Nanobody substitutions at a tryptophan site on an archaeal Rieske protein

A tryptophan in a short strand, flanked by loops bearing histidines and aliphatic side chains, marks this site on an archaeal Rieske domain-containing protein. The binder is a nanobody. All structures and binding outcomes here come from computational prediction, not from measurement.

Target sequence: MSQERATGPQEIKVAEPNEIMDGGSKIIQVQGRNIALFRVKDQYFAISNNCLHRGGPLGEGEVRNYEVTCPWHGWKYNLLDGSFSLIPTLKVKTYPVKVEPEGIFIEA

Starting nanobody: QVQLVETGGGLVQAGGSLRLSCAASGNYPSMDLFGWYRQAPGKQRELVAAITRDGVTAYADSVQGRFTISRDNAKNAVYLQMNSLTPEDTAVYFCNAIQIIGRDDSDYDPYWGQGTQVTVSS

Computed backbone of the complex, before any changes:
Amino acid sequence: MSQERATGPQEIKVAEPNEIMDGGSKIIQVQGRNIALFRVKDQYFAISNNCLHRGGPLGEGEVRNYEVTCPWHGWKYNLLDGSFSLIPTLKVKTYPVKVEPEGIFIEA
Amino acid sequence: QVQLVETGGGLVQAGGSLRLSCAASGNYPSMDLFGWYRQAPGKQRELVAAITRDGVTAYADSVQGRFTISRDNAKNAVYLQMNSLTPEDTAVYFCNAIQIIGRDDSDYDPYWGQGTQVTVSS
Repeated sequence: MSQERATGPQEIKVAEPNEIMDGGSKIIQVQGRNIALFRVKDQYFAISNNCLHRGGPLGEGEVRNYEVTCPWHGWKYNLLDGSFSLIPTLKVKTYPVKVEPEGIFIEA
Repeated sequence: QVQLVETGGGLVQAGGSLRLSCAASGNYPSMDLFGWYRQAPGKQRELVAAITRDGVTAYADSVQGRFTISRDNAKNAVYLQMNSLTPEDTAVYFCNAIQIIGRDDSDYDPYWGQGTQVTVSS
């Protein structure tokens, strides 16, 4: 009897094309994970929505120069690699993003 | 204010283990971040490990799998378990703590201990 269920990462559509304005963001739920998706200069970045401090919603944070600021206590993260500004080895998880004609996809 | 006191350093043979401890003195809330740094003679201080209040950790590549950072929020203390030590781990080890005090990124209080010597002989 072969195993019926796949358990590996999947490409999941999380936004329509151009749904997110430049400089904007969207908070998404993917397989029970809370993920923040950002658009900056037509590039897309997906990171865990949970700030390392106390779980604040990074997807509601202000973005400047590829850096998001958590709205609760001002912890700042690099959108490219998820690194925390004061101690860059501390990182939020990042997710690969694919842009296709039919939508925006992440690998989760 | 907050004072950090490191203990547990010393001389150990290669392959051995040490456990460093650092406690923040005073009646202060749990620190937002603890870290361990080290500085070998003639080298720049480098991060060894860091831990958030909620237990998220990071390690330097050179210590990954050998060192474990942990904390006790009730005691406002941080620990570094160092296993499989080599002479390259010889350094002064410093406890670091950071408390974020406001929303601006310049509104934080960093604290440093005086350091404890770890010497690993071959």

Numbering runs sequentially along each chain, without an antibody scheme. Every substitution is in the nanobody, and each variant is made from and compared with the parent, the best design up to that point.

The first variant is D32S+A58M+R103L. In the parent, CDR1's Asp32 hydrogen-bonds to target His53, CDR2's Ala58 rests against target Thr89 and Leu90, and CDR3's Arg103 grazes target His73 and Gly74. The combination is predicted to destabilize the complex. No reliable pose emerges, so the cause is uncertain, though serine may fall short of the histidine and methionine may crowd the loop.

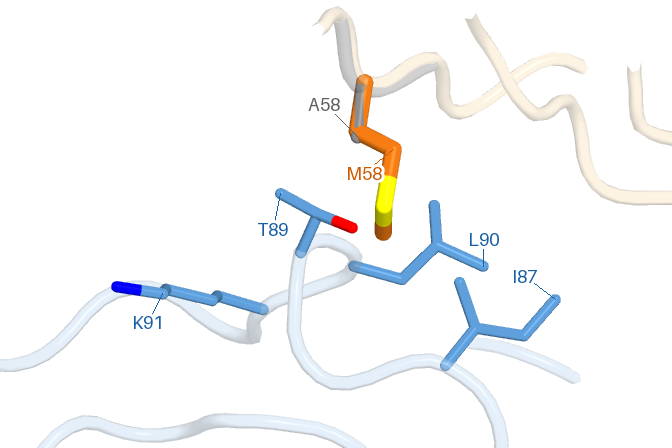
A58M overlaid on the parent's pose near target Thr89 and Leu90, with the old side chain gray, the new one orange and target residues blue. Only one of the repeated predictions is pictured each time, with dashes for its possible hydrogen bonds; a bond that most other predictions lack is treated as absent in the text.

D32N+I98L+I100L removes the charge from that same aspartate and reshapes two CDR3 residues: Ile98, at the edge of target Leu86 and Ile87, and Ile100, which lies against target Trp75. The result is a predicted loss, with no dependable placement. Both variants so far give up the carboxylate at 32, making it a suspect, though neither tests it alone.

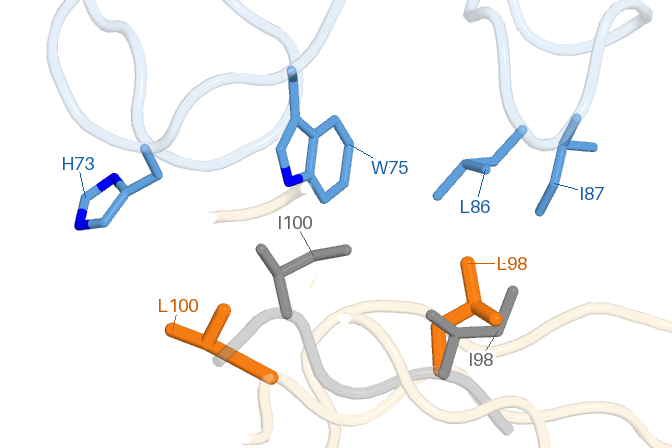
I98L and I100L with target His73, Trp75, Leu86 and Ile87.

In L33W+G102L+Y108L, the nanobody's Leu33 starts among target Trp75, Phe84 and Ile87, Gly102 has no lasting contact, and Tyr108 leans on target Leu86. These substitutions are predicted to impair binding, and the pose becomes uncertain. An indole may be too large for the hydrophobic space that leucine occupies.

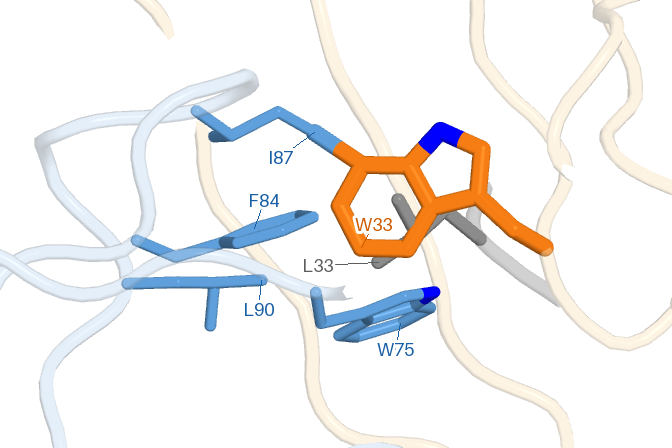
L33W with target Trp75, Phe84, Ile87 and Leu90.

L33R+R53N+G102D alters Leu33 and Gly102 again, along with the nanobody's Arg53, which sits near the like-charged target Arg54. The set is predicted to be harmful and yields no trustworthy structure. Any relief from repulsion may be outweighed by placing a charge among the hydrophobic neighbors of position 33.

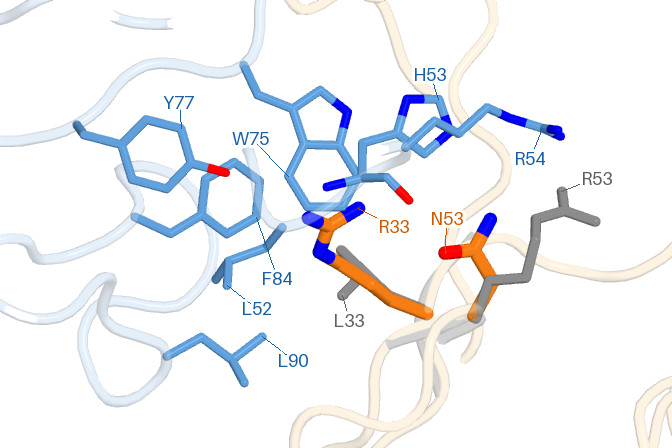
L33R and R53N overlaid on the parent's pose near target Arg54, Trp75 and Phe84.

Next is T52Y+A58L+D105E. The nanobody's Thr52 and Ala58 both meet target Leu90, while Asp105 lies against target Lys76. A loss is predicted, without a settled binding mode. Two larger side chains facing the same leucine could hold CDR2 away from the surface.

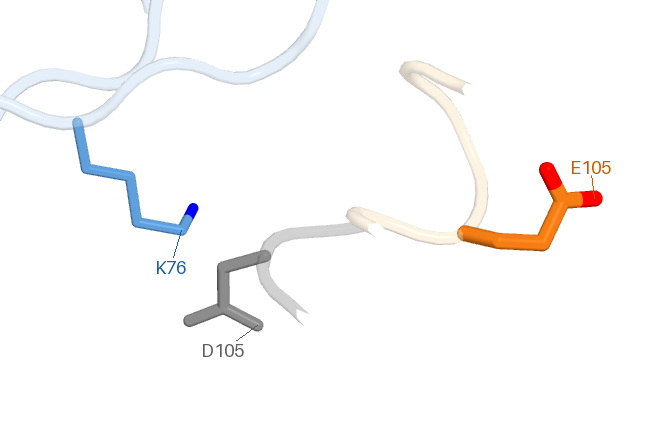
D105E overlaid on the parent's pose beside target Lys76.

L33F+I100T+R103S replaces both aliphatic residues touching target Trp75, plus the lightly engaged Arg103. It is predicted to destabilize the complex. The nanobody cannot be placed with confidence; plausibly phenylalanine is too bulky at 33, or threonine offers the indole too little nonpolar surface.

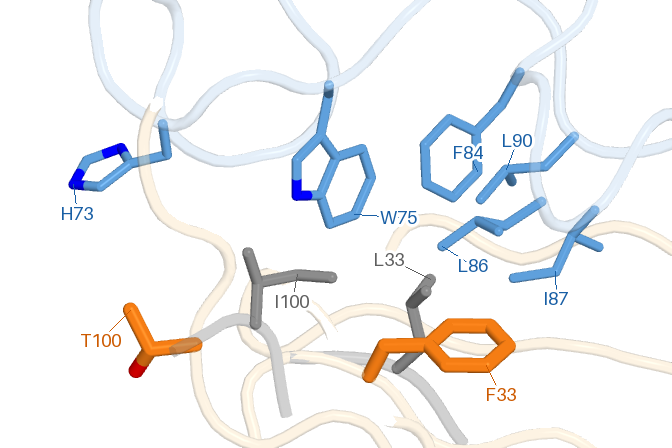
L33F and I100T with target Trp75, Phe84, Leu86 and Ile87.

L33V+I100L changes the same two neighbors of target Trp75, this time to other aliphatic residues. The pair is predicted to be harmless, with no clear gain, and the parent stays. Val33 keeps target Trp75 and Ile87 but no longer reaches Phe84, and Leu100 still meets the tryptophan. Modest reshaping seems tolerable when both remain hydrophobic.

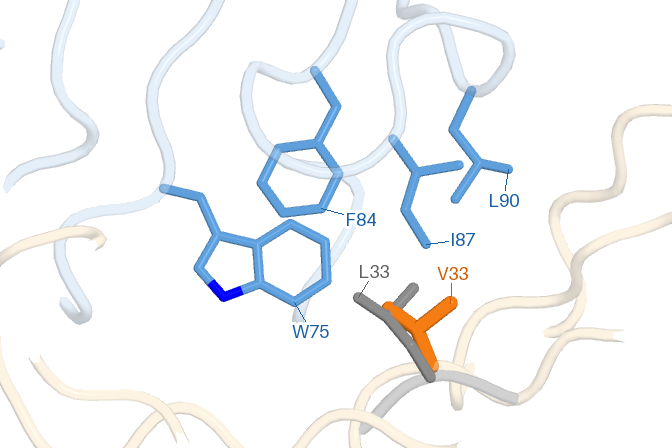
L33V with target Trp75, Phe84, Ile87 and Leu90.

I100F+R103Y puts rings in place of Ile100, on target Trp75, and Arg103, skimming target His73 and Gly74. This variant is predicted to improve binding and becomes the parent. Phe100 lies against the tryptophan, while Tyr103 finds no steady partner. Elsewhere, Asp32 gains a salt bridge to target Arg54, Leu33 loses target Ile87, and Asp105 loses target Lys76. A broader face against the indole could explain the gain, although the two substitutions are not separated.

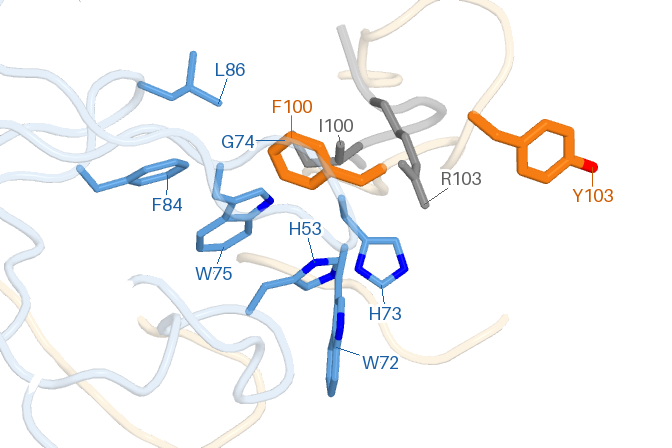
I100F and R103Y with target His73, Gly74 and Trp75.

V56R+I98N+F100Y adds polarity at Val56, which touches target Leu52, at Ile98, which brushes target Leu86, and at the new Phe100. The predicted loss is large, and no credible pose remains. All three face nonpolar groups, which would poorly repay the cost of stripping water from polar atoms.

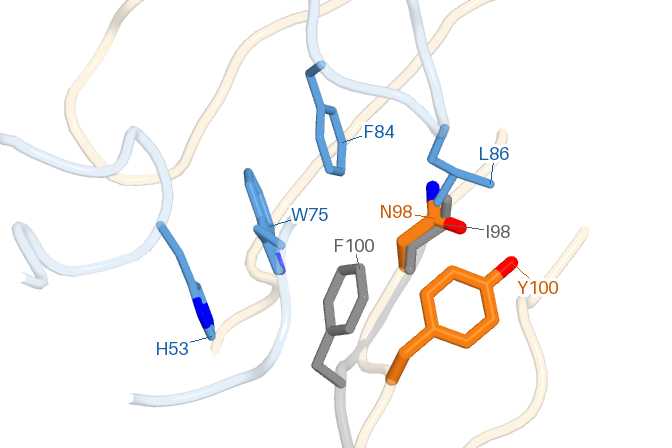
F100Y and I98N overlaid on the parent's pose near target Trp75, Phe84 and Leu86.

With L33T+F100L, two residues contacting target Trp75 shrink together. This is predicted to impair binding severely, leaving the placement unresolved. Leucine at 100 was tolerated beside Val33 in the earlier background, so threonine's hydroxyl may be at fault, perhaps compounded by removal of the ring.

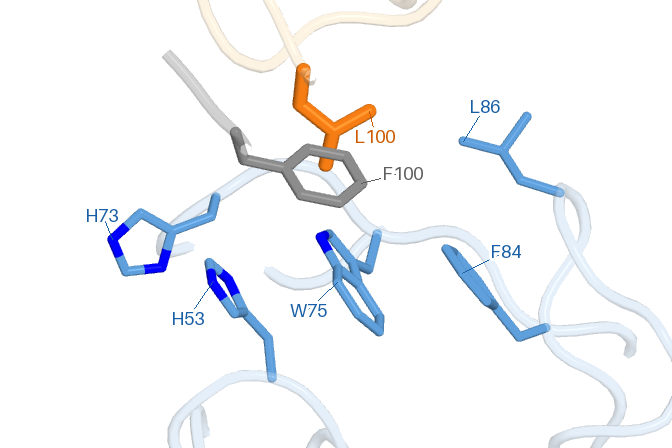
F100L with target Trp75, Phe84 and Leu86.

L33I+A58G+D104S alters Leu33 on target Trp75, Ala58 against target Thr89 and Leu90, and Asp104, which has no consistent contact. The variant is predicted to stabilize the complex, and all three substitutions carry forward. Ile33 reaches target Trp75, Ile87 and Leu90, Gly58 only skims its loop, and Ser104 forms a backbone-to-backbone hydrogen bond with target His73. Better hydrophobic fit, extra room at 58 or a resettled CDR3 could each contribute.

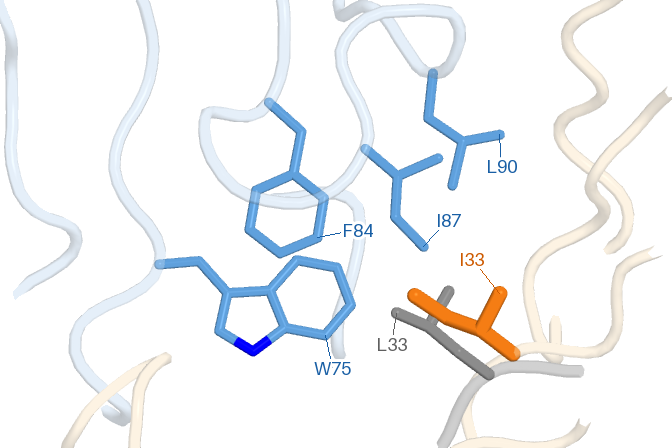
L33I with target Trp75, Phe84, Ile87 and Leu90.

The next variant is D32R+I51F+D105S. In this parent, Asp32 bonds to target His53 and Arg54, and Ile51 grazes target Leu90. Asp105 now lies along target Gly74 and Trp75, with a salt bridge to Lys76 and a hydrogen bond to Ser85. The prediction is a heavy loss, with no convincing pose. Both salt bridges are forfeited, and Arg32 would face another positive charge, which probably explains much of it.

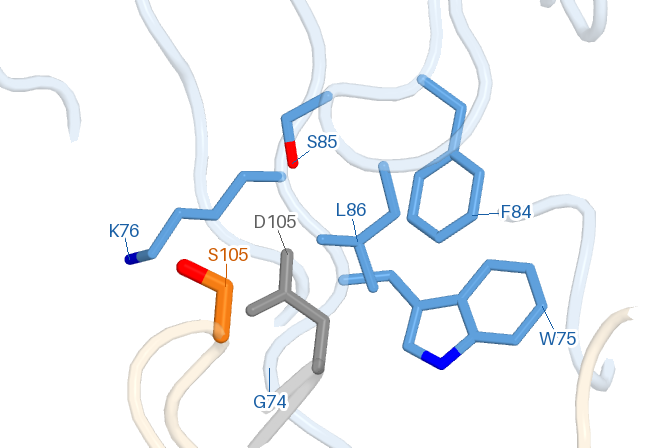
D105S with target Trp75, Lys76 and Ser85.

I98L+D105E+Y108F lengthens that same Asp105 and modifies two neighbors of target Leu86, the peripheral Ile98 and the closer Tyr108. It is predicted to be helpful and becomes the parent. Leu98 and Phe108 keep their predecessors' contacts. Glu105 lies against target Trp75, Lys76 and Phe84 and hydrogen-bonds to Ser85 and the Lys76 backbone, though the salt bridge is gone. Its extra reach may account for the gain. I98L and D105E each appeared earlier in a variant with a predicted loss, so a combination's outcome need not apply to every member.

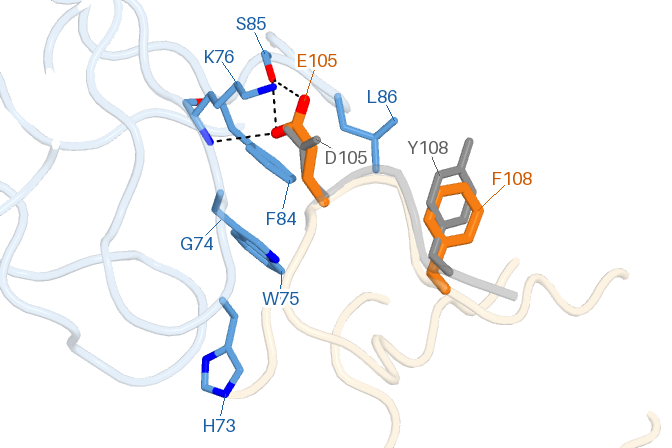
D105E and Y108F with target Trp75, Lys76, Phe84, Ser85 and Leu86.

V56T+T57S+Y103R involves Val56 on target Leu52, Thr57 at the fringe of target Thr89 and Leu90, and Tyr103, which by now rests on target His73. Predicted binding is essentially unchanged, and the parent is kept. Thr56 and Ser57 preserve the old contacts, while Arg103 hydrogen-bonds to the backbone of target Pro71. Position 103 apparently accepts either residue, which hints that Phe100 mattered more in their earlier pairing.

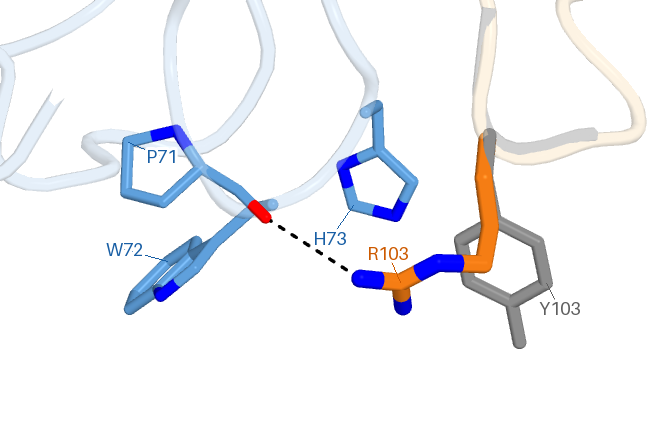
Y103R with target Pro71, Trp72 and His73.

I51L+Y59D+G102T changes three marginal residues: Ile51 near target Leu90, Tyr59 near target Thr89 and Gly102 near target His73. Together they are predicted to destabilize the complex. Each replacement keeps its faint contact, and Ile33 even gains target Phe84, so the contacts do not explain the loss.

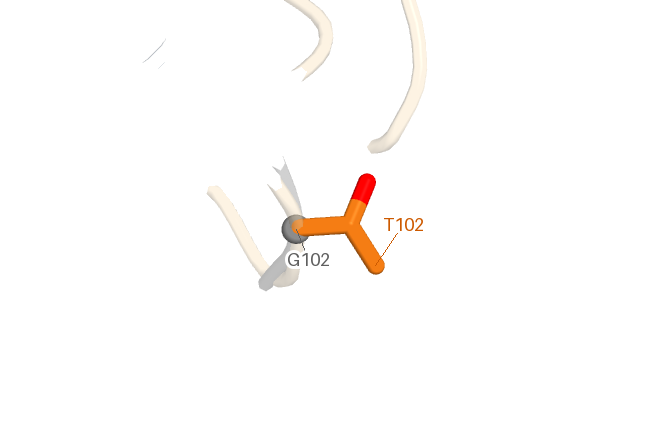
G102T, with no target residue close enough to be drawn.

G102N+E105W replaces that glycine and Glu105, which is hydrogen-bonded to target Lys76 and Ser85. The pair is predicted to be very harmful. Asn102 still just brushes target His73, but Trp105 touches only target Gly74. The likely cause is the disappearance of the glutamate's hydrogen bonds and close fit, though losing glycine's flexibility may add to it.

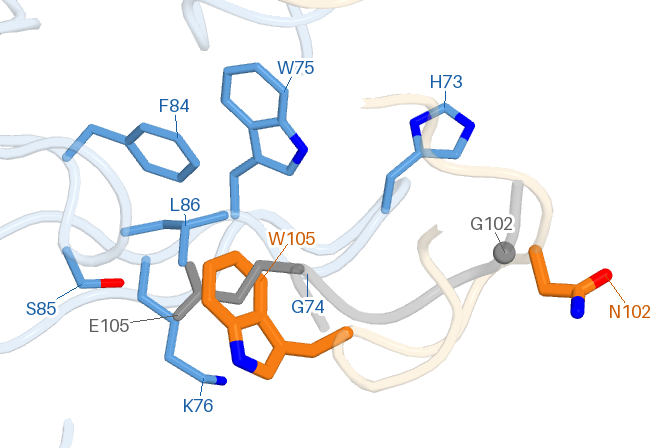
E105W and G102N with target His73, Gly74, Lys76 and Ser85.

The best design overall carries L33I+A58G+I98L+I100F+R103Y+D104S+D105E+Y108F. It has a confidently modelled interface and is predicted to bind far better than the starting nanobody.

Final nanobody: QVQLVETGGGLVQAGGSLRLSCAASGNYPSMDIFGWYRQAPGKQRELVAAITRDGVTGYADSVQGRFTISRDNAKNAVYLQMNSLTPEDTAVYFCNALQFIGYSESDFDPYWGQGTQVTVSS

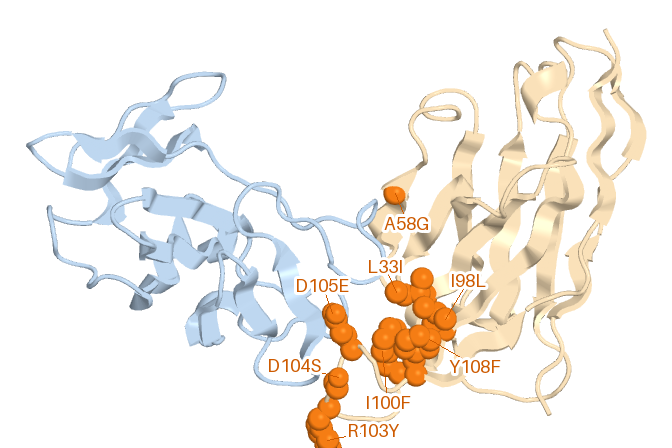
The final complex, with the target pale blue, the nanobody pale orange and side chains that differ from the start as orange spheres.

The predictions favor hydrophobic cover for target Trp75 from two nanobody positions: a medium aliphatic residue at 33, preferably isoleucine, which also reaches target Ile87 and Leu90, and phenylalanine at 100. Phe108 joins Phe100 against target Leu86. Acidic residues suit the flanks, with Asp32 engaging target His53 and Arg54, and Glu105 reaching target Ser85 and the Lys76 backbone. Toward target Leu52, Thr89 and Leu90, the models favor compact CDR2 side chains at 50, 52, 56 and 58, supported by framework Leu47. Position 103 can be tyrosine or arginine.

The changes to avoid are rings or polar groups at 33, polar residues at 100, bulk at 52 or 58, and removal of either acid at 32 or 105. Every variant replacing Gly102 is also a predicted loss. Because all substitutions come in groups, these preferences are inferences from recurring patterns, and none is established by a single change.